Student: The target is the probable dihydroneopterin aldolase from Chlamydia pneumoniae.

Target sequence: MIAIERYQLIISKFRMWLFLGCSVEERHFKQPVLISVTFSYNEVPSACLSDKLSDACCYLEVTSLIEEIANTKPYALIEHLANELFDSLVISFGDKASKIDLEVEKERPPVPNLLNPIKFTISKELCPSPVLSA

Starting nanobody sequence: QVQLQESGGGLVQPGGSLRLSCAASGFDFSDYSMSWVRQAPGEGREWVSTIPYVGNKRYYADSVEGRFTIARDNVKNTLYLLMDSLKSDDTAVYYCARGTYQELQSGPAYWGQGTQVTVSS

The predicted pose of the binder on its target:
Amino acid sequence: MIAIERYQLIISKFRMWLFLGCSVEERHFKQPVLISVTFSYNEVPSACLSDKLSDACCYLEVTSLIEEIANTKPYALIEHLANELFDSLVISFGDKASKIDLEVEKERPPVPNLLNPIKFTISKELCPSPVLSA
Amino acid sequence: QVQLQESGGGLVQPGGSLRLSCAASGFDFSDYSMSWVRQAPGEGREWVSTIPYVGNKRYYADSVEGRFTIARDNVKNTLYLLMDSLKSDDTAVYYCARGTYQELQSGPAYWGQGTQVTVSS
């Protein structure tokens, strides 16, 4: 019997209204930006077993950090916004996850005839601390 | 009640330096991002710099990057702006504000009465 265990916490399409972009219009009017984060774990997270909030990845803390970083400056590019968000997510939450995936999406891109949002994604495998030999 | 009080402004020659301070009270300072905003005579408010409450990054407007340094002391509840290589264009009232760029653009802001910085022409 093959058991495949994959543990993920997914925050999907967290909407923010941001001044984002290079055009005069984009600097004066907020636009909807969708931010999705997936935390992957190679082992059963402690919260699955303990039912303790202190053992869980607090998604309120994750969304608060996303808001804080996204609101910090007038980003010109979703690529740079994604990079700043990703760096902060790794610093704050990366030591417990085996992988973090981030997607930043410009819901209403100013591109004629484009039907779907423009997205930028970052994905990184994170190495846990190695087991030390005696 | 949130209180922010700026100090350290003054008259300085071009190329000079100043250090602004902002004393904060009435809230848990370490839980909030802090910003500097300036307003020159006859101009709108211009975002200068933000230091987030998380992470190790500091953010600056293009006009001041490389010359200004934002810092905070969470023990003394004090925000700083170290201004080097000052130019006449830096002449403005400088405000300490609680929050980030986006919050300052769209909502009620908590800021002080400001401190005047004048770079002699």
């Amino acid at each position: 019997m093959i058991a495949i265990e994959r543990y993920q916490l997914i925050i999907s399409k967290f909407r923010m209204w941001l001044f984002l972009g290079c055009s005069v219009e984009e600097r004066h009017f907020k636009q909807p930006v969708l931010i999705s984060v997936t935390f992957s774990y190679n082992e059963v997270p402690s919260a699955c077993l303990s039912d303790k909030l202190s053992d869980a990845c607090c998604y309120l803390e994750v969304t608060s950090l996303i808001e804080e970083i996204a609101n910090t400056k007038p980003y010109a590019l979703i690529e740079h916004l994604a990079n700043e968000l990703f760096d902060s997510l790794v610093i704050s939450f990366g030591d417990k996850a085996s992988k973090i995936d981030l997607e930043v999406e410009k819901e209403r891109p100013p591109v004629p005839n484009l039907l779907n949002p423009i997205k930028f994604t970052i994905s990184k495998e994170l190495c846990p601390s190695p087991v030390l030999s005696a | 009640q949130v209180q922010l009080q700026e100090s350290g402004g003054g008259l300085v020659q071009p190329g000079g330096s100043l250090r602004l301070s902002c004393a904060a009270s009435g809230f848990d300072f370490s839980d909030y991002s802090m910003s500097w905003v300036r307003q020159a005579p006859g101009e709108g408010r211009e975002w200068v710099s933000t230091i987030p409450y998380v992470g190790n990054k500091r953010y600056y407007a293009d006009s001041v990057e490389g010359r200004f340094t934002i810092a905070r002391d969470n023990v003394k509840n004090t925000l700083y702006l170290l201004m080097d290589s000052l130019k006449s264009d830096d002449t403005a009232v400088y405000y300490c504000a609680r929050g980030t760029y986006q919050e300052l653009q769209s909502g009620p802001a908590y800021w002080g009465q400001g401190t005047q910085v004048t770079v002699s022409s």

Tutor: Every structure and outcome here is a prediction, and none comes from measurement.

Student: What does the first trial, Pro108Asn in the binder's CDR3, do?

Tutor: Computed binding goes up, and this variant becomes the current lead. The starting nanobody cannot be placed reliably on the target, whereas this one can. Yet Asn108 makes no consistent contact with the target, so contacts do not explain the gain. Proline restricts the backbone, and replacing it may let CDR3 take a more suitable shape.

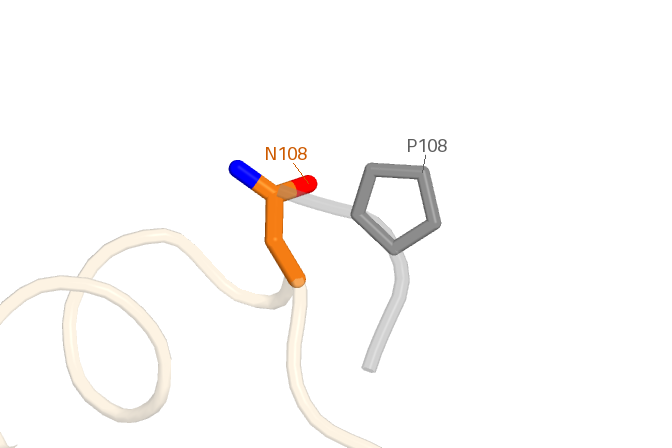
Pro108Asn is shown with the old side chain in gray and the new one in orange, with no target residue (blue in other close-ups) near enough to draw. Each close-up shows one of several predicted models, with close polar atoms joined by dashes; the text goes by what most predictions agree on, which may be fewer bonds.

Student: What about Val54Ile, in CDR2?

Tutor: Computed binding stays about level, so the current lead keeps valine. Val54 rests against Leu65 and Glu68 on a target helix. The slightly longer isoleucine keeps those contacts and reaches target Ser64, while the backbone of binder Tyr53 gains a hydrogen bond to Glu68. The extra carbon seems to fit without adding a clear advantage.

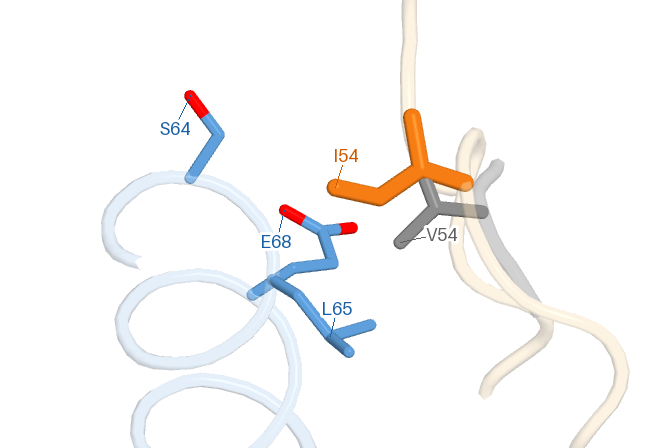
Val54Ile is shown with target Ser64, Leu65 and Glu68.

Student: And Tyr53Lys, next door?

Tutor: The calculation has no real preference, and tyrosine stays. Tyr53 lies against target Glu68, while lysine finds no lasting partner. Binder Ser33 and Val54 also lose their contacts with Glu68, and binder Lys57 trades a salt bridge with target Asp87 for a hydrogen bond to target Ser88. That so much can shift at little cost suggests that none of these lost contacts is essential in this variant.

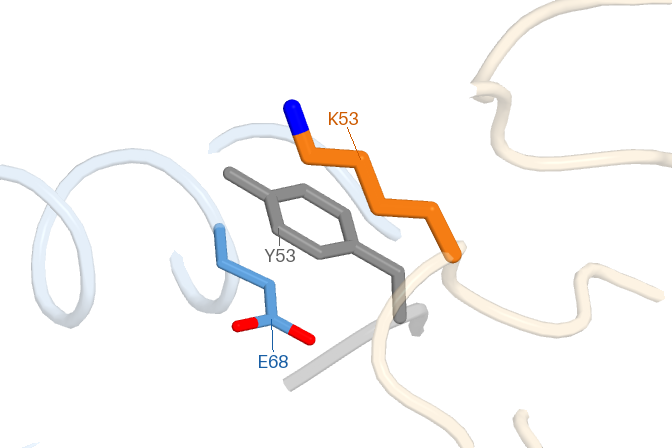
Tyr53Lys is shown beside target Glu68.

Student: How does Val54Ile fare together with Gln102Ser in CDR3?

Tutor: The pair is favored by the calculation, and both mutations enter the current lead. Ile54 touches target Leu65 and Glu68, as valine does. Gln102 lies against target Leu18, Phe19 and Asn71 and hydrogen bonds to the Phe19 backbone. Serine gives up that bond and the Leu18 contact, keeps the backbone pairing with Asn71, and adds hydrogen bonds to both the backbone and side chain of Asn71. Binder Tyr101 gains contact with Phe19 but loses its own backbone bond to Asn71.

Since Val54Ile alone changes little, serine is the likelier source of the gain, perhaps because its short side chain holds a hydroxyl right beside Asn71. It is not tried alone, however, so the mutations may depend on each other.

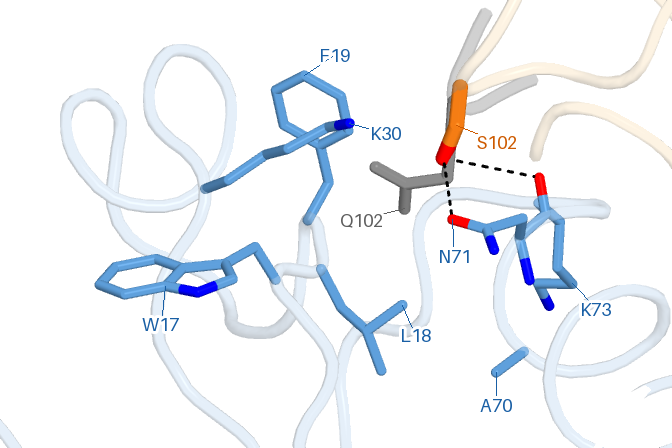
Gln102Ser is shown with nearby target residues, including Leu18, Phe19 and Asn71.

Student: What happens with Pro52Ile in CDR2?

Tutor: Computed binding goes down sharply, and the mutation is dropped. Pro52 sits against target Ile69 and Thr72. With isoleucine, the nanobody has no dependable placement, so there are no new contacts to inspect. Both side chains are nonpolar, which suggests that proline's compact ring, or its hold on the loop backbone, is what matters.

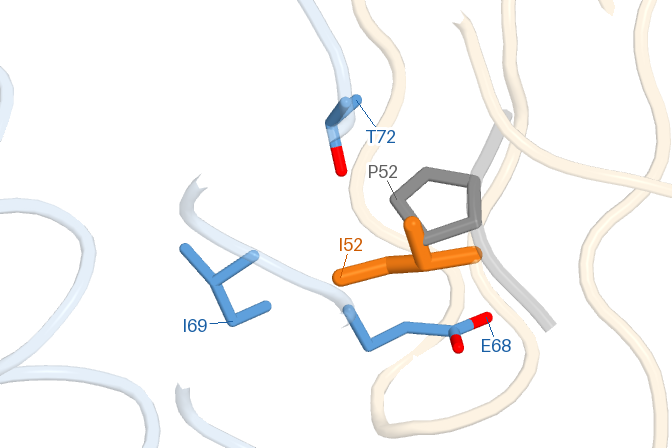
Pro52Ile is shown with target Glu68, Ile69 and Thr72.

Student: And Pro52Leu combined with Tyr53Arg?

Tutor: This combination is disfavored by the calculation, so neither mutation is kept. In the current lead, Pro52 meets target Ile69 and Thr72, and Tyr53 meets target Glu68. With both replaced, the position of the nanobody becomes uncertain. This trial alone cannot tell us which mutation is responsible.

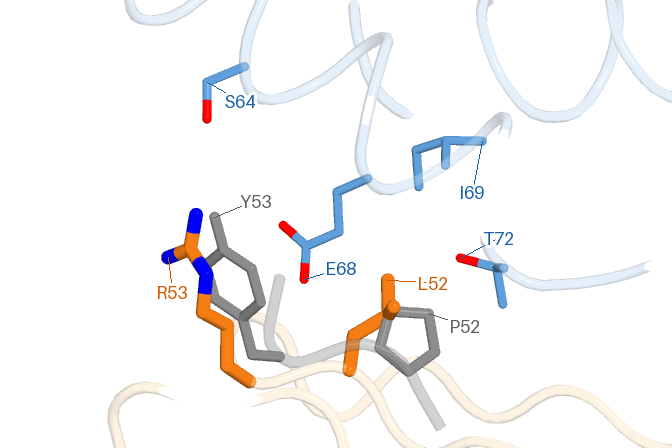
Pro52Leu and Tyr53Arg are shown with target Ser64, Glu68, Ile69 and Thr72.

Student: What does Tyr53Arg do by itself?

Tutor: It leaves computed binding essentially unchanged, and the current lead stands. Arginine lies against target Glu68 as tyrosine does, adding a salt bridge and a backbone hydrogen bond to it, plus a hydrogen bond to target Ser64. Binder Pro52, Ile54 and Tyr59 gain contacts along that helix, while binder Thr100 loses touch with target Asn71. The new polar bonds may only repay the cost of removing water from charged groups. The result also points to Pro52Leu as the likely problem in the previous pair.

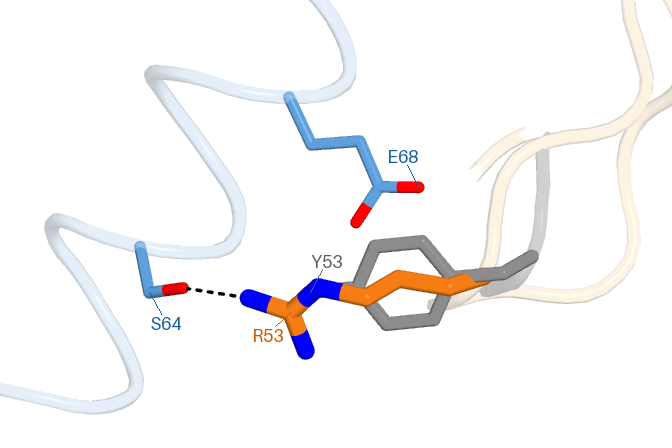
Tyr53Arg is shown with target Ser64 and Glu68.

Student: How about Tyr53His?

Tutor: Here computed binding goes down, so Tyr53 remains. Histidine replaces tyrosine's packing against target Glu68 with side-chain and backbone hydrogen bonds. Binder Pro52 gains contact with Glu68, and binder Tyr59 with target Ile69. However, Tyr59 loses its hydrogen bond to target Glu84, binder Lys57 stops packing against that glutamate, and binder Thr100 leaves target Asn71. Arginine also loses the Thr100 contact without penalty, so the changes at Glu84 are a more plausible cause.

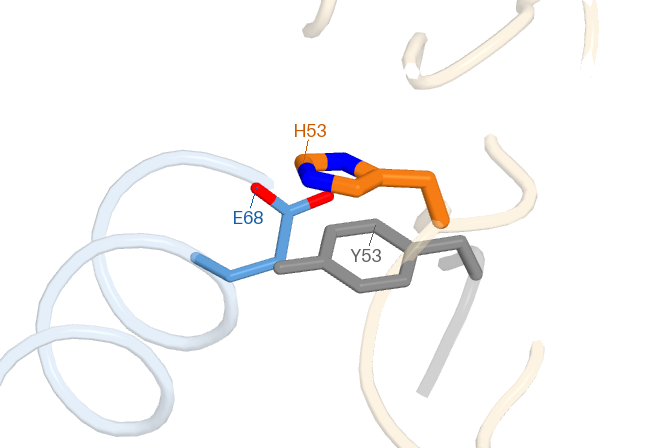
Tyr53His is shown beside target Glu68.

Student: What is the effect of Ser33His, in CDR1?

Tutor: It is strongly disfavored by the calculation and is not carried forward. Ser33 hydrogen bonds to target Glu68, and with histidine no trustworthy arrangement of the complex emerges. The same bond disappears in the Tyr53Lys trial at little cost, so I suspect crowding by the larger ring more than the missing bond.

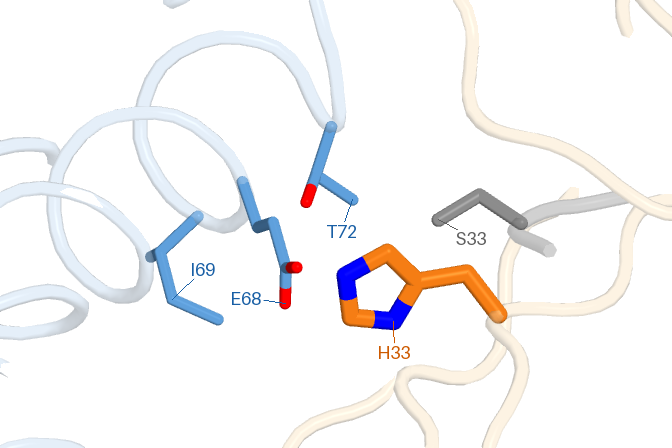
Ser33His is shown with target Glu68, Ile69 and Thr72.

Student: And Gly55Leu, in CDR2?

Tutor: Computed binding goes up, and Leu55 joins the current lead. Glycine has no side chain and makes no persistent contact here. Leucine reaches target Leu65 and Ser88, spanning neighboring helices, although binder Lys57 loses its packing against target Glu84. The gain probably comes from covering nonpolar surface that glycine leaves open.

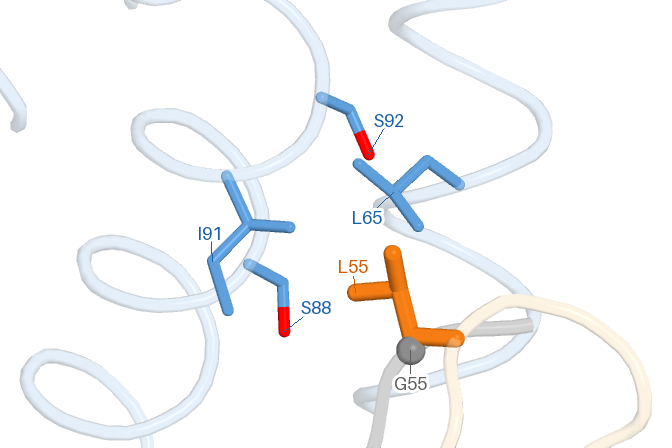
Gly55Leu is shown with target Leu65, Ser88, Ile91 and Ser92.

Student: What does Leu55Thr do at that same position?

Tutor: The calculation disfavors it, so leucine is retained. Where Leu55 sits against target Leu65 and Ser88, threonine only grazes them and target Ile69. It is shorter and more polar. Together with the glycine result, this suggests that the site rewards a nonpolar side chain with enough reach.

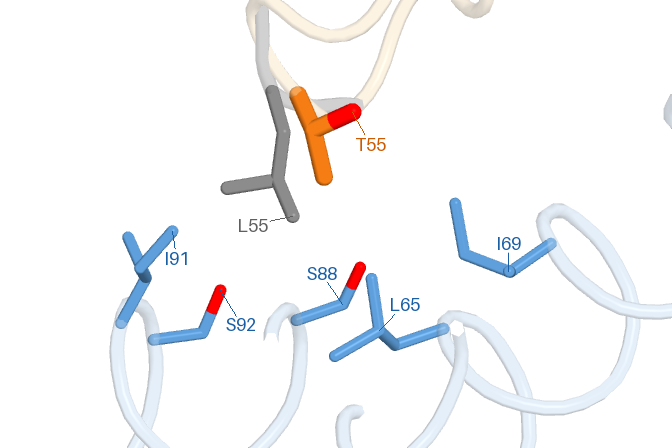
Leu55Thr is shown with target Leu65, Ile69, Ser88, Ile91 and Ser92.

Student: How does Leu104Ile in CDR3 compare?

Tutor: Computed binding hardly moves, and the current lead keeps Leu104. Neither side chain holds a contact with the target, which fits the indifference to such a conservative swap. Binder Asn56 picks up a contact with Ala134 at the end of the target chain, without evident benefit.

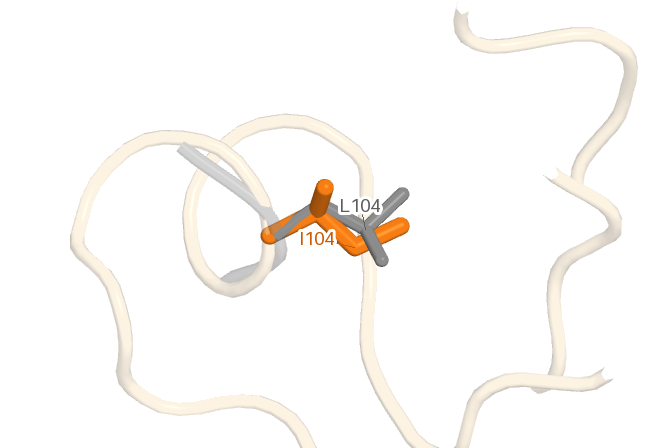
Leu104Ile is shown with no target residue close enough to draw.

Student: And Gln105Met, in the same loop?

Tutor: The calculation rates the two about equally, so glutamine stays. Both lie against target Phe19, and with methionine, binder Ser106 gains a hydrogen bond to target Lys30. This edge of the interface appears to accept either a polar or a nonpolar side chain of similar length.

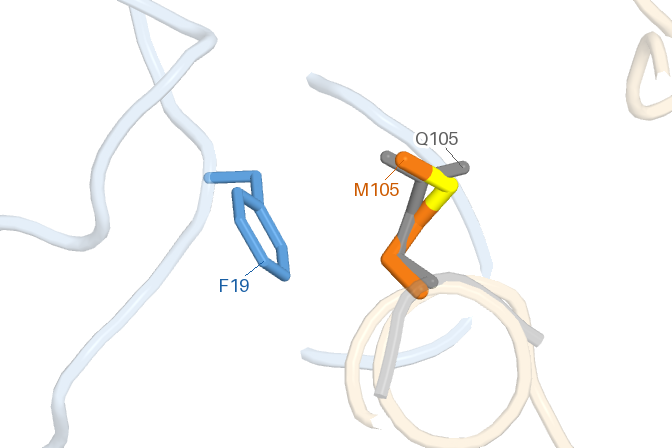
Gln105Met is shown beside target Phe19.

Student: What about Lys57His in CDR2 with Tyr101Gln in CDR3?

Tutor: Computed binding goes down a long way, and both mutations are discarded. In the current lead, Lys57 forms salt bridges with target Glu84 and Asp87. Tyr101 nestles against target Phe19, Lys73 and Pro74, and its backbone pairs with those of target Asn71 and Thr72. The double mutant cannot be positioned with any confidence. Histidine is shorter than lysine and mostly uncharged, and glutamine lacks tyrosine's broad ring, so either mutation or both could be responsible.

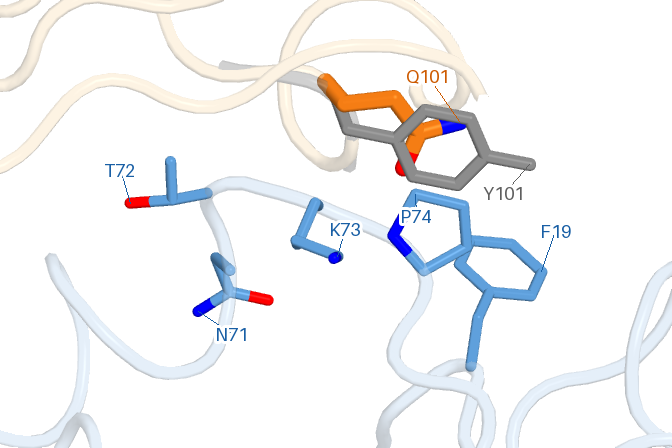
Tyr101Gln is shown with target Phe19, Asn71, Thr72, Lys73 and Pro74.

Student: Which design ranks highest overall?

Tutor: The one carrying Val54Ile, Gly55Leu, Gln102Ser and Pro108Asn. Its computed binding is far better than that of the start, though confidence in the predicted interface is only moderate.

Its sequence is: QVQLQESGGGLVQPGGSLRLSCAASGFDFSDYSMSWVRQAPGEGREWVSTIPYILNKRYYADSVEGRFTIARDNVKNTLYLLMDSLKSDDTAVYYCARGTYSELQSGNAYWGQGTQVTVSS

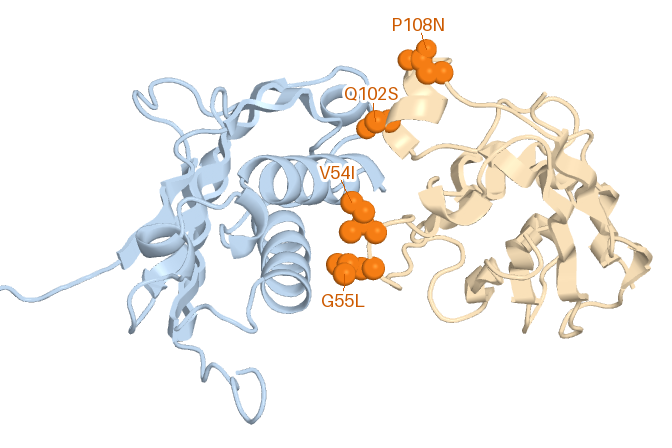
The whole final complex is shown with the target in pale blue, the binder in pale orange and the side chains that differ from the start as orange spheres.

Student: So what does this target want from a binder?

Tutor: Along the target helices, the predictions favor a CDR2 with proline at 52 against target Ile69 and Thr72, valine or isoleucine at 54, and a nonpolar side chain with leucine's reach at 55. Binder Lys57 and Tyr59 meet the acidic patch around target Glu84, though neither is varied alone.

Around target Phe19 and Asn71 to Pro74, the favored design pairs its CDR3 backbone with the target's, with an aromatic ring at binder 101 and a small hydroxyl side chain at 102. Binder Trp47, Thr50 and Thr100 add support, and asparagine is preferred to proline at 108, away from the contact surface.

The predictions tolerate lysine or arginine at binder 53, isoleucine at 104 and methionine at 105. They argue against histidine at 33 or 53, isoleucine and probably leucine at 52, glycine or threonine at 55, and combining Lys57His with Tyr101Gln.